# Substitutions in a nanobody against a mycobacterial monooxygenase

The target is antibiotic biosynthesis monooxygenase from Mycobacteriaceae.

Target sequence: MSSSVGLLVLLEAIRGKEQELSSFLSDSLESVVEEQGSSSWYAFRINQSQFGIYDTFAHESGRQAQLVGKVAETLGTRAEGLLASPPKIQPLEVLAFK

Starting nanobody, numbered sequentially like the target: QVQLQESGGGLVQAGGSLTLSCAVSGLSSSLFPMGWFRQAPGKEREFVAAINYNGDKTYYTDSVKGRFTISRDNAKNTVFLQMNSLKPEDTAVYYCAAGWQVIDDDPGSPRWYAYWGQGTQVTVSS

Folding the sequences together gives this model.
């Protein structure tokens, strides 16, 4: 029996900042995630201006730590000039994984 | 490092007014919903008011509607709570909080607020 929790984060790039947001996610934010020790982490692009992050955690305490940790701080300070609107999050339950 | 600092609390007579302020540092408040919560002795922390990132939507618990107004000044990274027609039941420690915008959810749940201030005491005497 496992009950894993996850966090989906959706990001909308400012017009003209799409490549910068892409680089931020793949270069800058990945380094911060590695320091935090996340168990699973994906950064992805949906279309020209829409991006996202998906991570999973063994327990709610890990998800809460992510919400207040360096990843959150980095989004709230370093990504400001890149986002057209606030990051939108969706907490979720992971039903299956491999 | 993110810090939220409340100020403006104090002792006031019933029917009076106070303005609480919350200075935000280490975080651009323009990216986050902000809220005010309060906790009376021996009670759970309860939602008071919230405001979305650009200020165009506000939310209030029923007991303060029409008396309290939340606002924000994103250029100064500051959030305010104007409290009018105060009642003894409003006595509590008031906390400023910065949260995440949750898809299709009400900003009243404290679970989604990641950063909290230390609180400022409001005491309303009858």
């Amino acid at each position: 029996m496992s009950s894993s929790v996850g966090l989906l984060v959706l990001l909308e790039a400012i017009r003209g900042k799409e490549q910068e947001l892409s680089s931020f996610l793949s270069d800058s934010l990945e380094s911060v995630v590695e320091e935090q020790g996340s168990s699973s982490w994906y950064a992805f692009r949906i279309n020209q201006s829409q991006f996202g992050i998906y991570d999973t955690f063994a327990h709610e305490s890990g998800r809460q730590a992510q919400l207040v940790g360096k990843v959150a701080e980095t989004l709230g300070t370093r990504a400001e000039g890149l986002l057209a609107s606030p990051p939108k999050i969706q907490p979720l339950e992971v039903l299956a994984f491999k | 490092q993110v810090q939220l600092q409340e100020s403006g609390g104090g002792l006031v007579q019933a029917g009076g007014s106070l303005t609480l302020s919350c200075a935000v540092s280490g975080l651009s408040s323009s990216l986050f919903p902000m809220g005010w919560f309060r906790q009376a002795p021996g009670k759970e922390r309860e939602f008071v008011a919230a405001i979305n990132y650009n200020g165009d939507k506000t939310y209030y618990t029923d007991s303060v509607k029409g008396r309290f107004t939340i606002s924000r000044d994103n250029a100064k990274n500051t959030v305010f709570l104007q409290m009018n027609s105060l009642k003894p039941e409003d006595t509590a420690v008031y906390y400023c909080a910065a949260g995440w915008q949750v898809i299709d959810d009400d900003p009243g749940s404290p679970r989604w607020y990641a950063y909290w201030g230390q609180g400022t005491q409001v005491t309303v005497s009858s």

All structures and binding outcomes here are a model's predictions, not laboratory measurements.

## Around target residues E80 and I89

From what the model says, L31W/Y53D likely weakens binding relative to the starting design, our first incumbent. In CDR1, L31 rests on target G76 and E80, whereas tryptophan spreads across A79, E80 and L83 through P86. However, binder S28 loses its backbone hydrogen bond to G76, and CDR2's new aspartate hardly reaches target P86, which Y53 covered. Either substitution could be responsible.

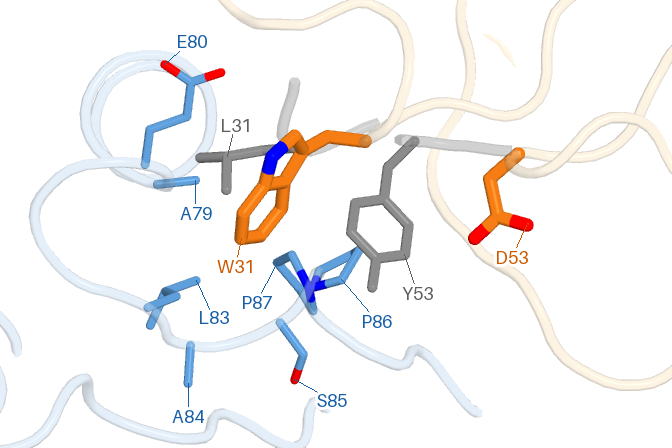
L31W/Y53D near target A79, E80 and L83 to P87, with old side chains gray, new ones orange and target residues blue. In every panel, a dashed line is a polar contact in that particular model; the text goes by what most predictions agree on, which may be fewer bonds.

With V102K, the binder is predicted to hold the target far more loosely. V102 in CDR3 lies against target I89, but the lysine variant has no reliable pose. A charged side chain probably suits this hydrophobic contact poorly.

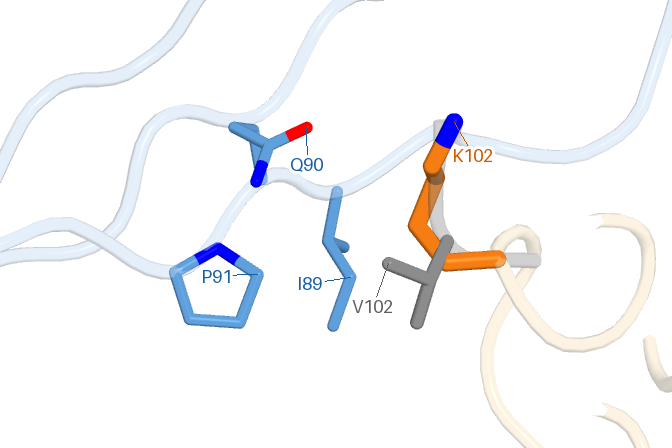
V102K laid onto the earlier pose, beside target I89, Q90 and P91.

Variant L31V/Y115R has lower predicted affinity than the incumbent. The shorter valine only grazes target G76, and binder S28 stops hydrogen bonding to G76 and E80. In CDR3, arginine replaces tyrosine's packing on target V68 with a hydrogen bond to its backbone. Position 31 may need more reach, though the pairing prevents a firm conclusion.

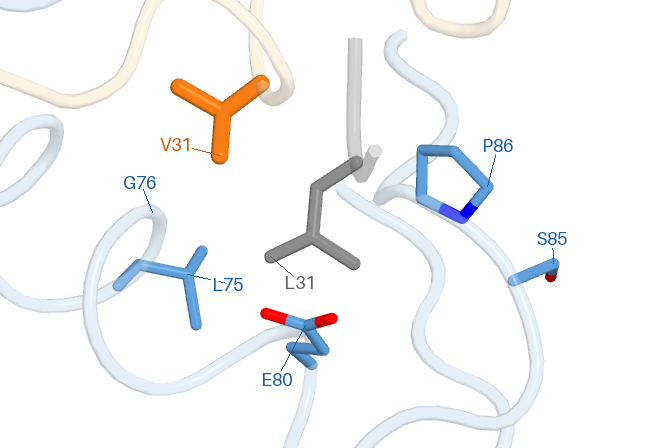
L31V near target L75, G76, E80, S85 and P86.

The model suggests that L31V/I103E greatly diminishes binding, and it cannot place this variant with confidence. Binder I103 packs against target L10, K88 and I89 while hydrogen bonding to I89, backbone to backbone. Glutamate would bring charge into this largely nonpolar contact. Since L31V still allowed a pose in the previous variant, I103E is the stronger suspect.

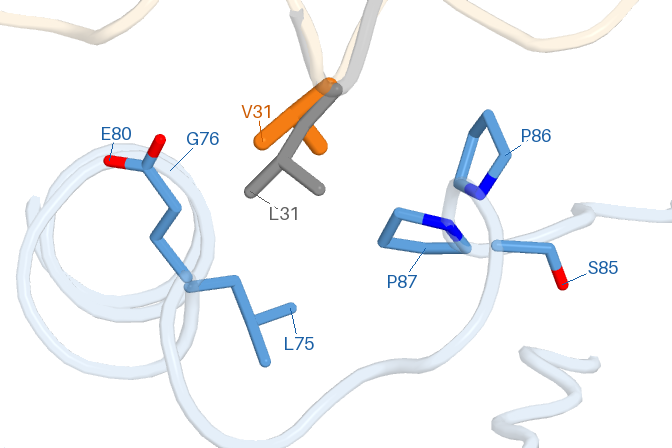
L31V laid onto the earlier pose, near target L75, G76, E80 and S85 to P87.

S28G/L31M is expected to tighten binding and becomes the incumbent. Glycine gives up serine's contacts with target E80 but keeps the backbone bond to G76, and binder S30 adds a backbone bond to E80. Methionine leaves G76 and extends over target A79, E80, L83, S85 and P86. Tryptophan reached much the same surface, so methionine's flexibility may matter, but neither substitution is tested alone.

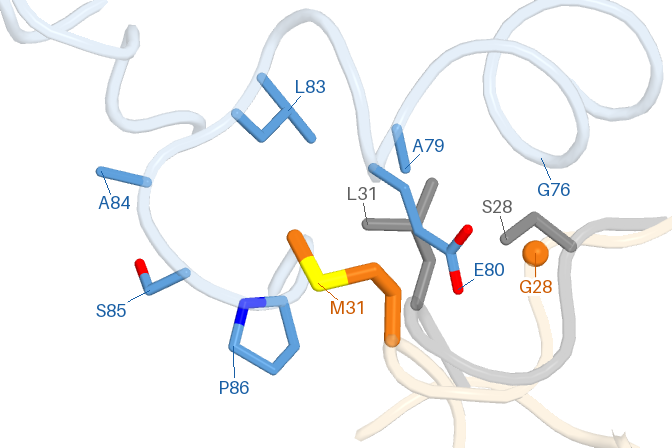
S28G/L31M near target G76, A79, E80 and L83 to P86.

## Beside target L67 and V68

Predicted affinity for Y53I/A114V is far below the incumbent's. Isoleucine retains tyrosine's contact with target P86, and valine in CDR3 adds target V68 to alanine's contact with L67. Yet CDR1 loses its backbone bonds from G28 to target G76 and from S30 to target E80, hinting that the binder has shifted.

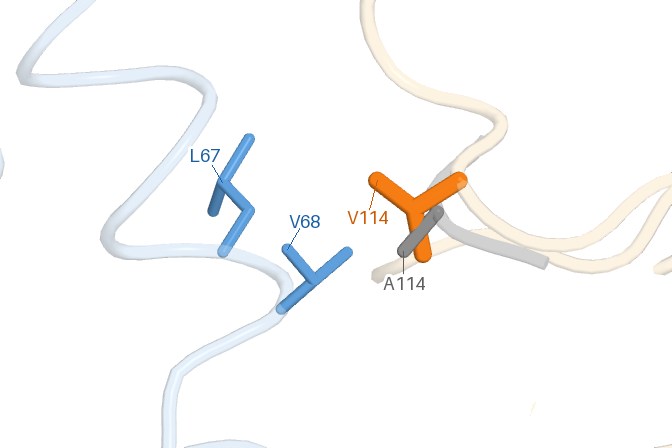
A114V beside target L67 and V68.

By the model's account, A114W alone likely causes a large drop in binding. Tryptophan keeps target L67 and reaches I89, while binder W100 gains target L75. The same CDR1 backbone bonds disappear, along with binder L27's packing on G76. Position 114 may have too little room for a large ring.

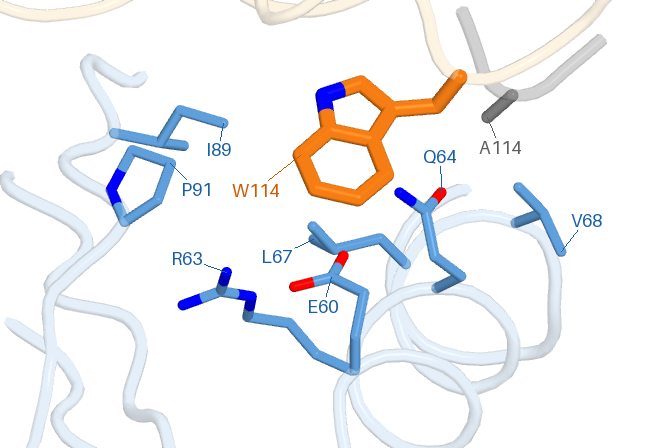
A114W among target E60, R63, Q64, L67, V68, I89 and P91.

## Along the target strand at I89

A binder carrying S29Y/I103P is predicted to bind much more loosely, with no dependable pose. S29 in CDR1 only brushes target E80, whereas I103 packs along target K88 to Q90 and bonds to the backbone of I89. Proline lacks the amide hydrogen used in strand pairing, a plausible cause, although tyrosine may contribute.

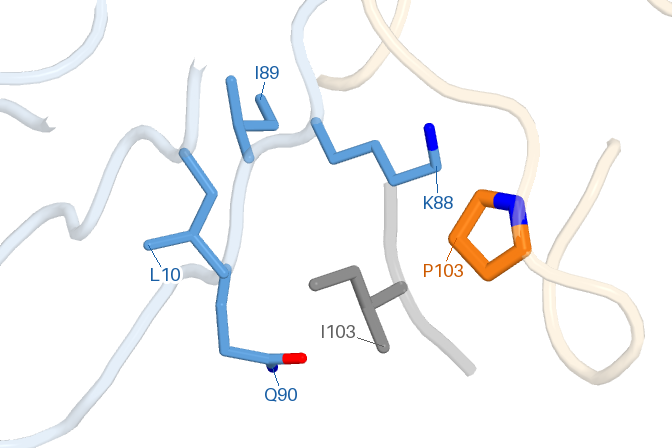
I103P laid onto the earlier pose, near target L10, K88, I89 and Q90.

Variant Y53L/V102Y also has far lower computed affinity and no trustworthy pose. It alters the binder's contacts with target P86 and I89 together. Isoleucine at 53 still permitted a pose, so crowding by tyrosine at 102 seems the likelier problem.

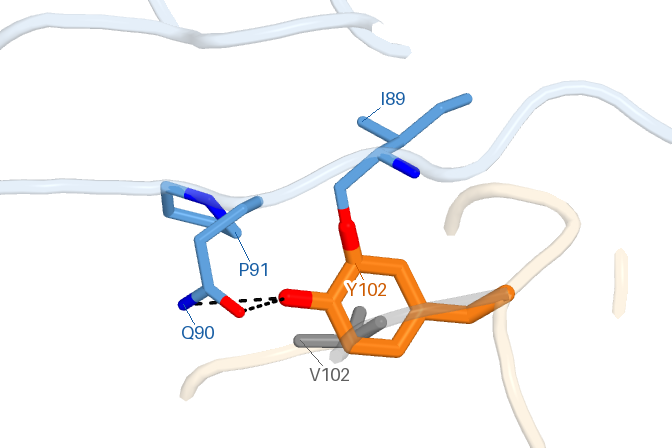
V102Y beside target I89, Q90 and P91.

The model indicates that V102H/Y115F likely reduces binding. Histidine packs on target P91 instead of I89, which binder W112 now touches, and binder S30 loses its backbone bond to E80. Tyrosine at 115 skimmed target L67, V68 and E73, while phenylalanine skims only E73. Together with the lysine and tyrosine variants, this suggests that compact, nonpolar valine suits position 102.

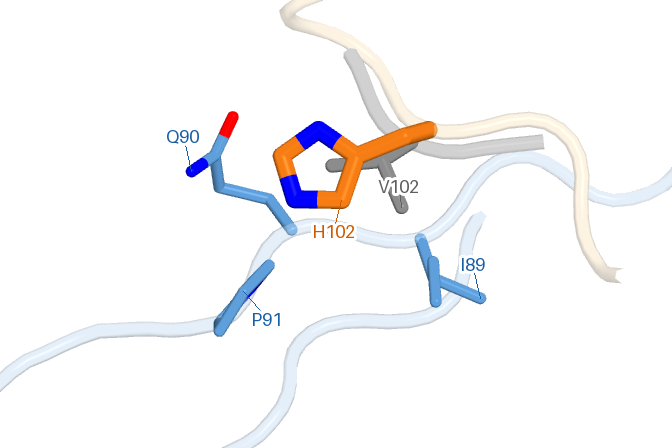
V102H beside target I89, Q90 and P91.

## CDR1 and CDR3 against the target helices

With M31R, binding is expected to be far looser. Of the target patch that methionine covers, arginine keeps only E80, and it forms no salt bridge there. Binder G28 and S30 also lose their hydrogen bonds to the target. Despite the nearby acid, this position appears to prefer a nonpolar side chain.

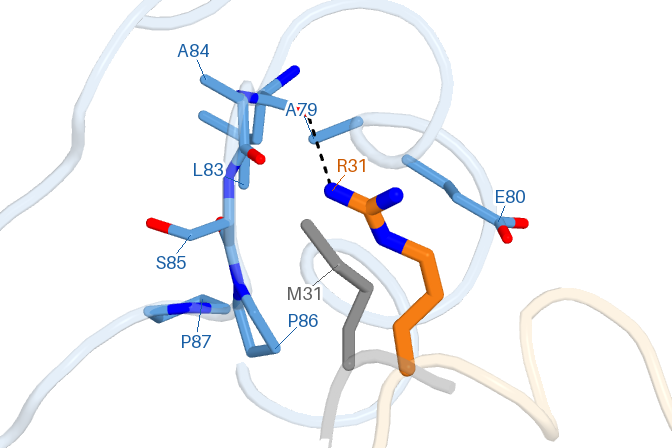
M31R near target A79, E80 and L83 to P87.

Variant L27Y/Y115R has about the same predicted affinity as the incumbent, which stays. Tyrosine in CDR1 rests on target G76 just as leucine does. Arginine replaces glancing contacts with a salt bridge to target E73, but the cost of stripping water from the charges may cancel the benefit.

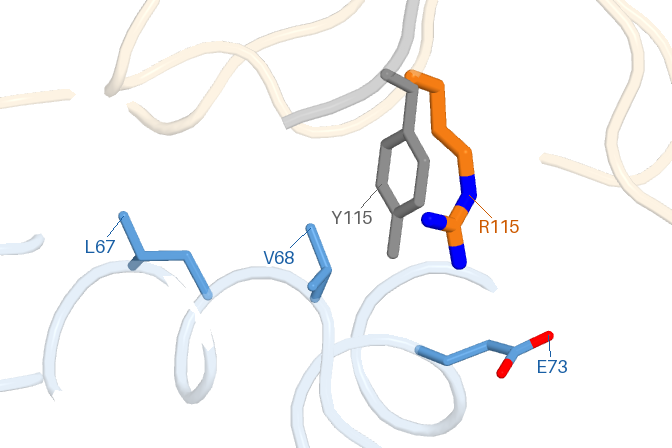
Y115R near target L67, V68 and E73.

From what the model says, S29F likely enhances binding, and it is carried forward. Serine scarcely meets target E80, whereas F29 hydrogen bonds to it through its own backbone. Binder Q1 and G26 gain backbone bonds to target E73 and T77, respectively. The ring shows no packing on the target, so it may act by shaping CDR1.

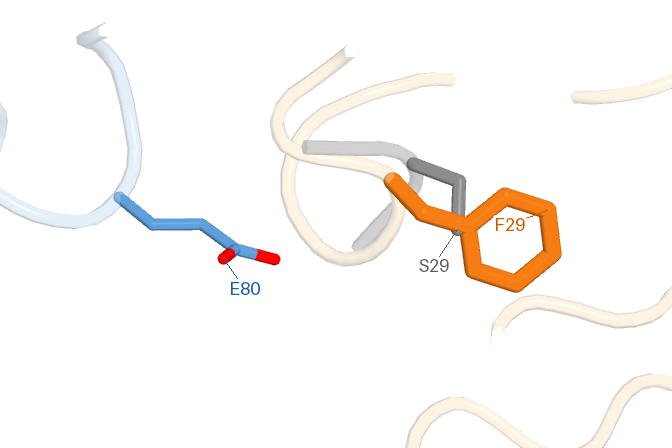
S29F beside target E80.

R111Q/A114W is predicted to loosen the binder's hold. R111 in CDR3 has no stable target contact, and glutamine only grazes target E60, Q64 and L67. Tryptophan adds target V68 to L67, but binder Y115 loses V68, and the new bonds from Q1 and G26 vanish. Bulk at 114 is again the suspect.

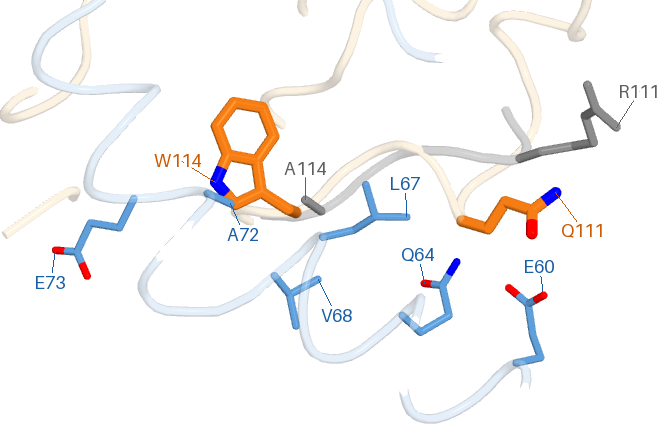
R111Q/A114W near target E60, Q64, L67, V68, A72 and E73.

Variant G28I/R111Q has higher predicted affinity and becomes the incumbent. Isoleucine preserves glycine's backbone bond to target G76 and adds packing on G76, T77, A79 and E80. The backbone of Q111 now bonds to target Q64, and binder D104 gains hydrogen bonds to target Q90. These gains apparently outweigh lost contacts from binder Q1, G26 and L27, though the credit cannot be divided between the substitutions.

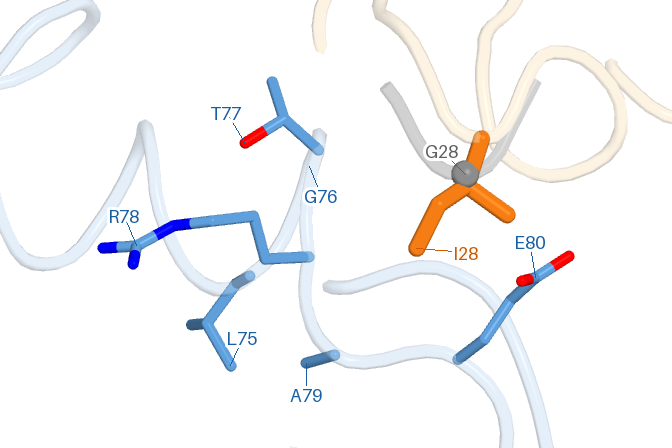
G28I against target L75 through E80.

On this incumbent, the model suggests that A114W sharply diminishes binding. Alanine lightly touches target L67 and V68, while tryptophan packs on V68, and binder W100 again gains target L75. These contacts do not explain the drop, but it agrees with every earlier variant that enlarges position 114.

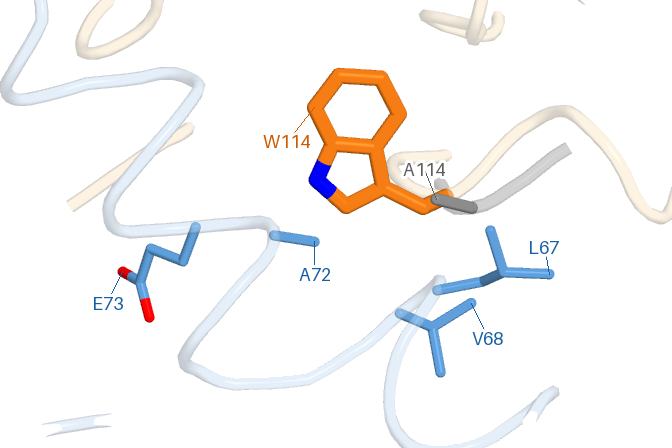
A114W near target L67, V68, A72 and E73.

With F32N/Q111S, the binder is expected to hold much more loosely. F32 in CDR1 lies on target G76, which asparagine fails to engage, and S111 merely brushes target Q64 without the earlier hydrogen bond. Binder I28 also loses target A79, and D104 its bonds to Q90. Both loops are weakened, so either substitution could matter.

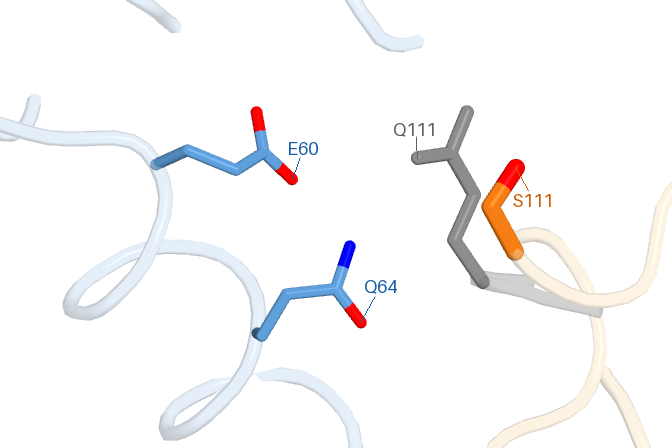
Q111S near target E60 and Q64.

## The whole interface

The best design carries S28I/S29F/L31M/R111Q relative to the start. It has a confidently modelled interface and is predicted to bind far better.

Final sequence: QVQLQESGGGLVQAGGSLTLSCAVSGLIFSMFPMGWFRQAPGKEREFVAAINYNGDKTYYTDSVKGRFTISRDNAKNTVFLQMNSLKPEDTAVYYCAAGWQVIDDDPGSPQWYAYWGQGTQVTVSS

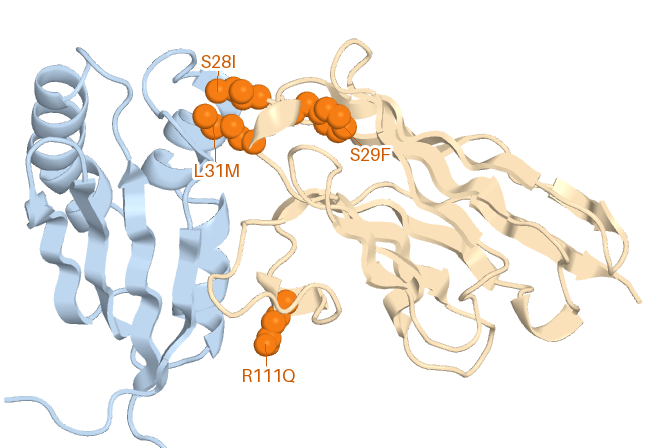
The final complex, with the target pale blue, the binder pale orange and side chains that differ from the start as orange spheres.

The predictions favor a CDR3 that pairs with the target strand, with the backbones of binder Q101 and I103 bonded to I89. Aliphatic V102 and I103 pack along that strand, and polar D104 bonds to target Q90. Binder W100 spans target L67, A72, P87 and I89, and W112 covers P91, although neither is tested by substitution. Q111 adds a backbone bond to target Q64.

In CDR1, the predictions favor hydrophobic side chains: I28 on the target helix around G76 with its backbone bond intact, flexible M31 on L83 and P86, and F32 on G76. F29 seems to help indirectly. CDR2's Y53 also covers P86, and every variant replacing it fares worse, always alongside another substitution.

The predictions argue against charge at binder positions 31, 102 and 103, rings at 102, proline at 103, and anything larger than alanine at 114. Added packing is rarely favored when it costs CDR1 its backbone bond to target G76.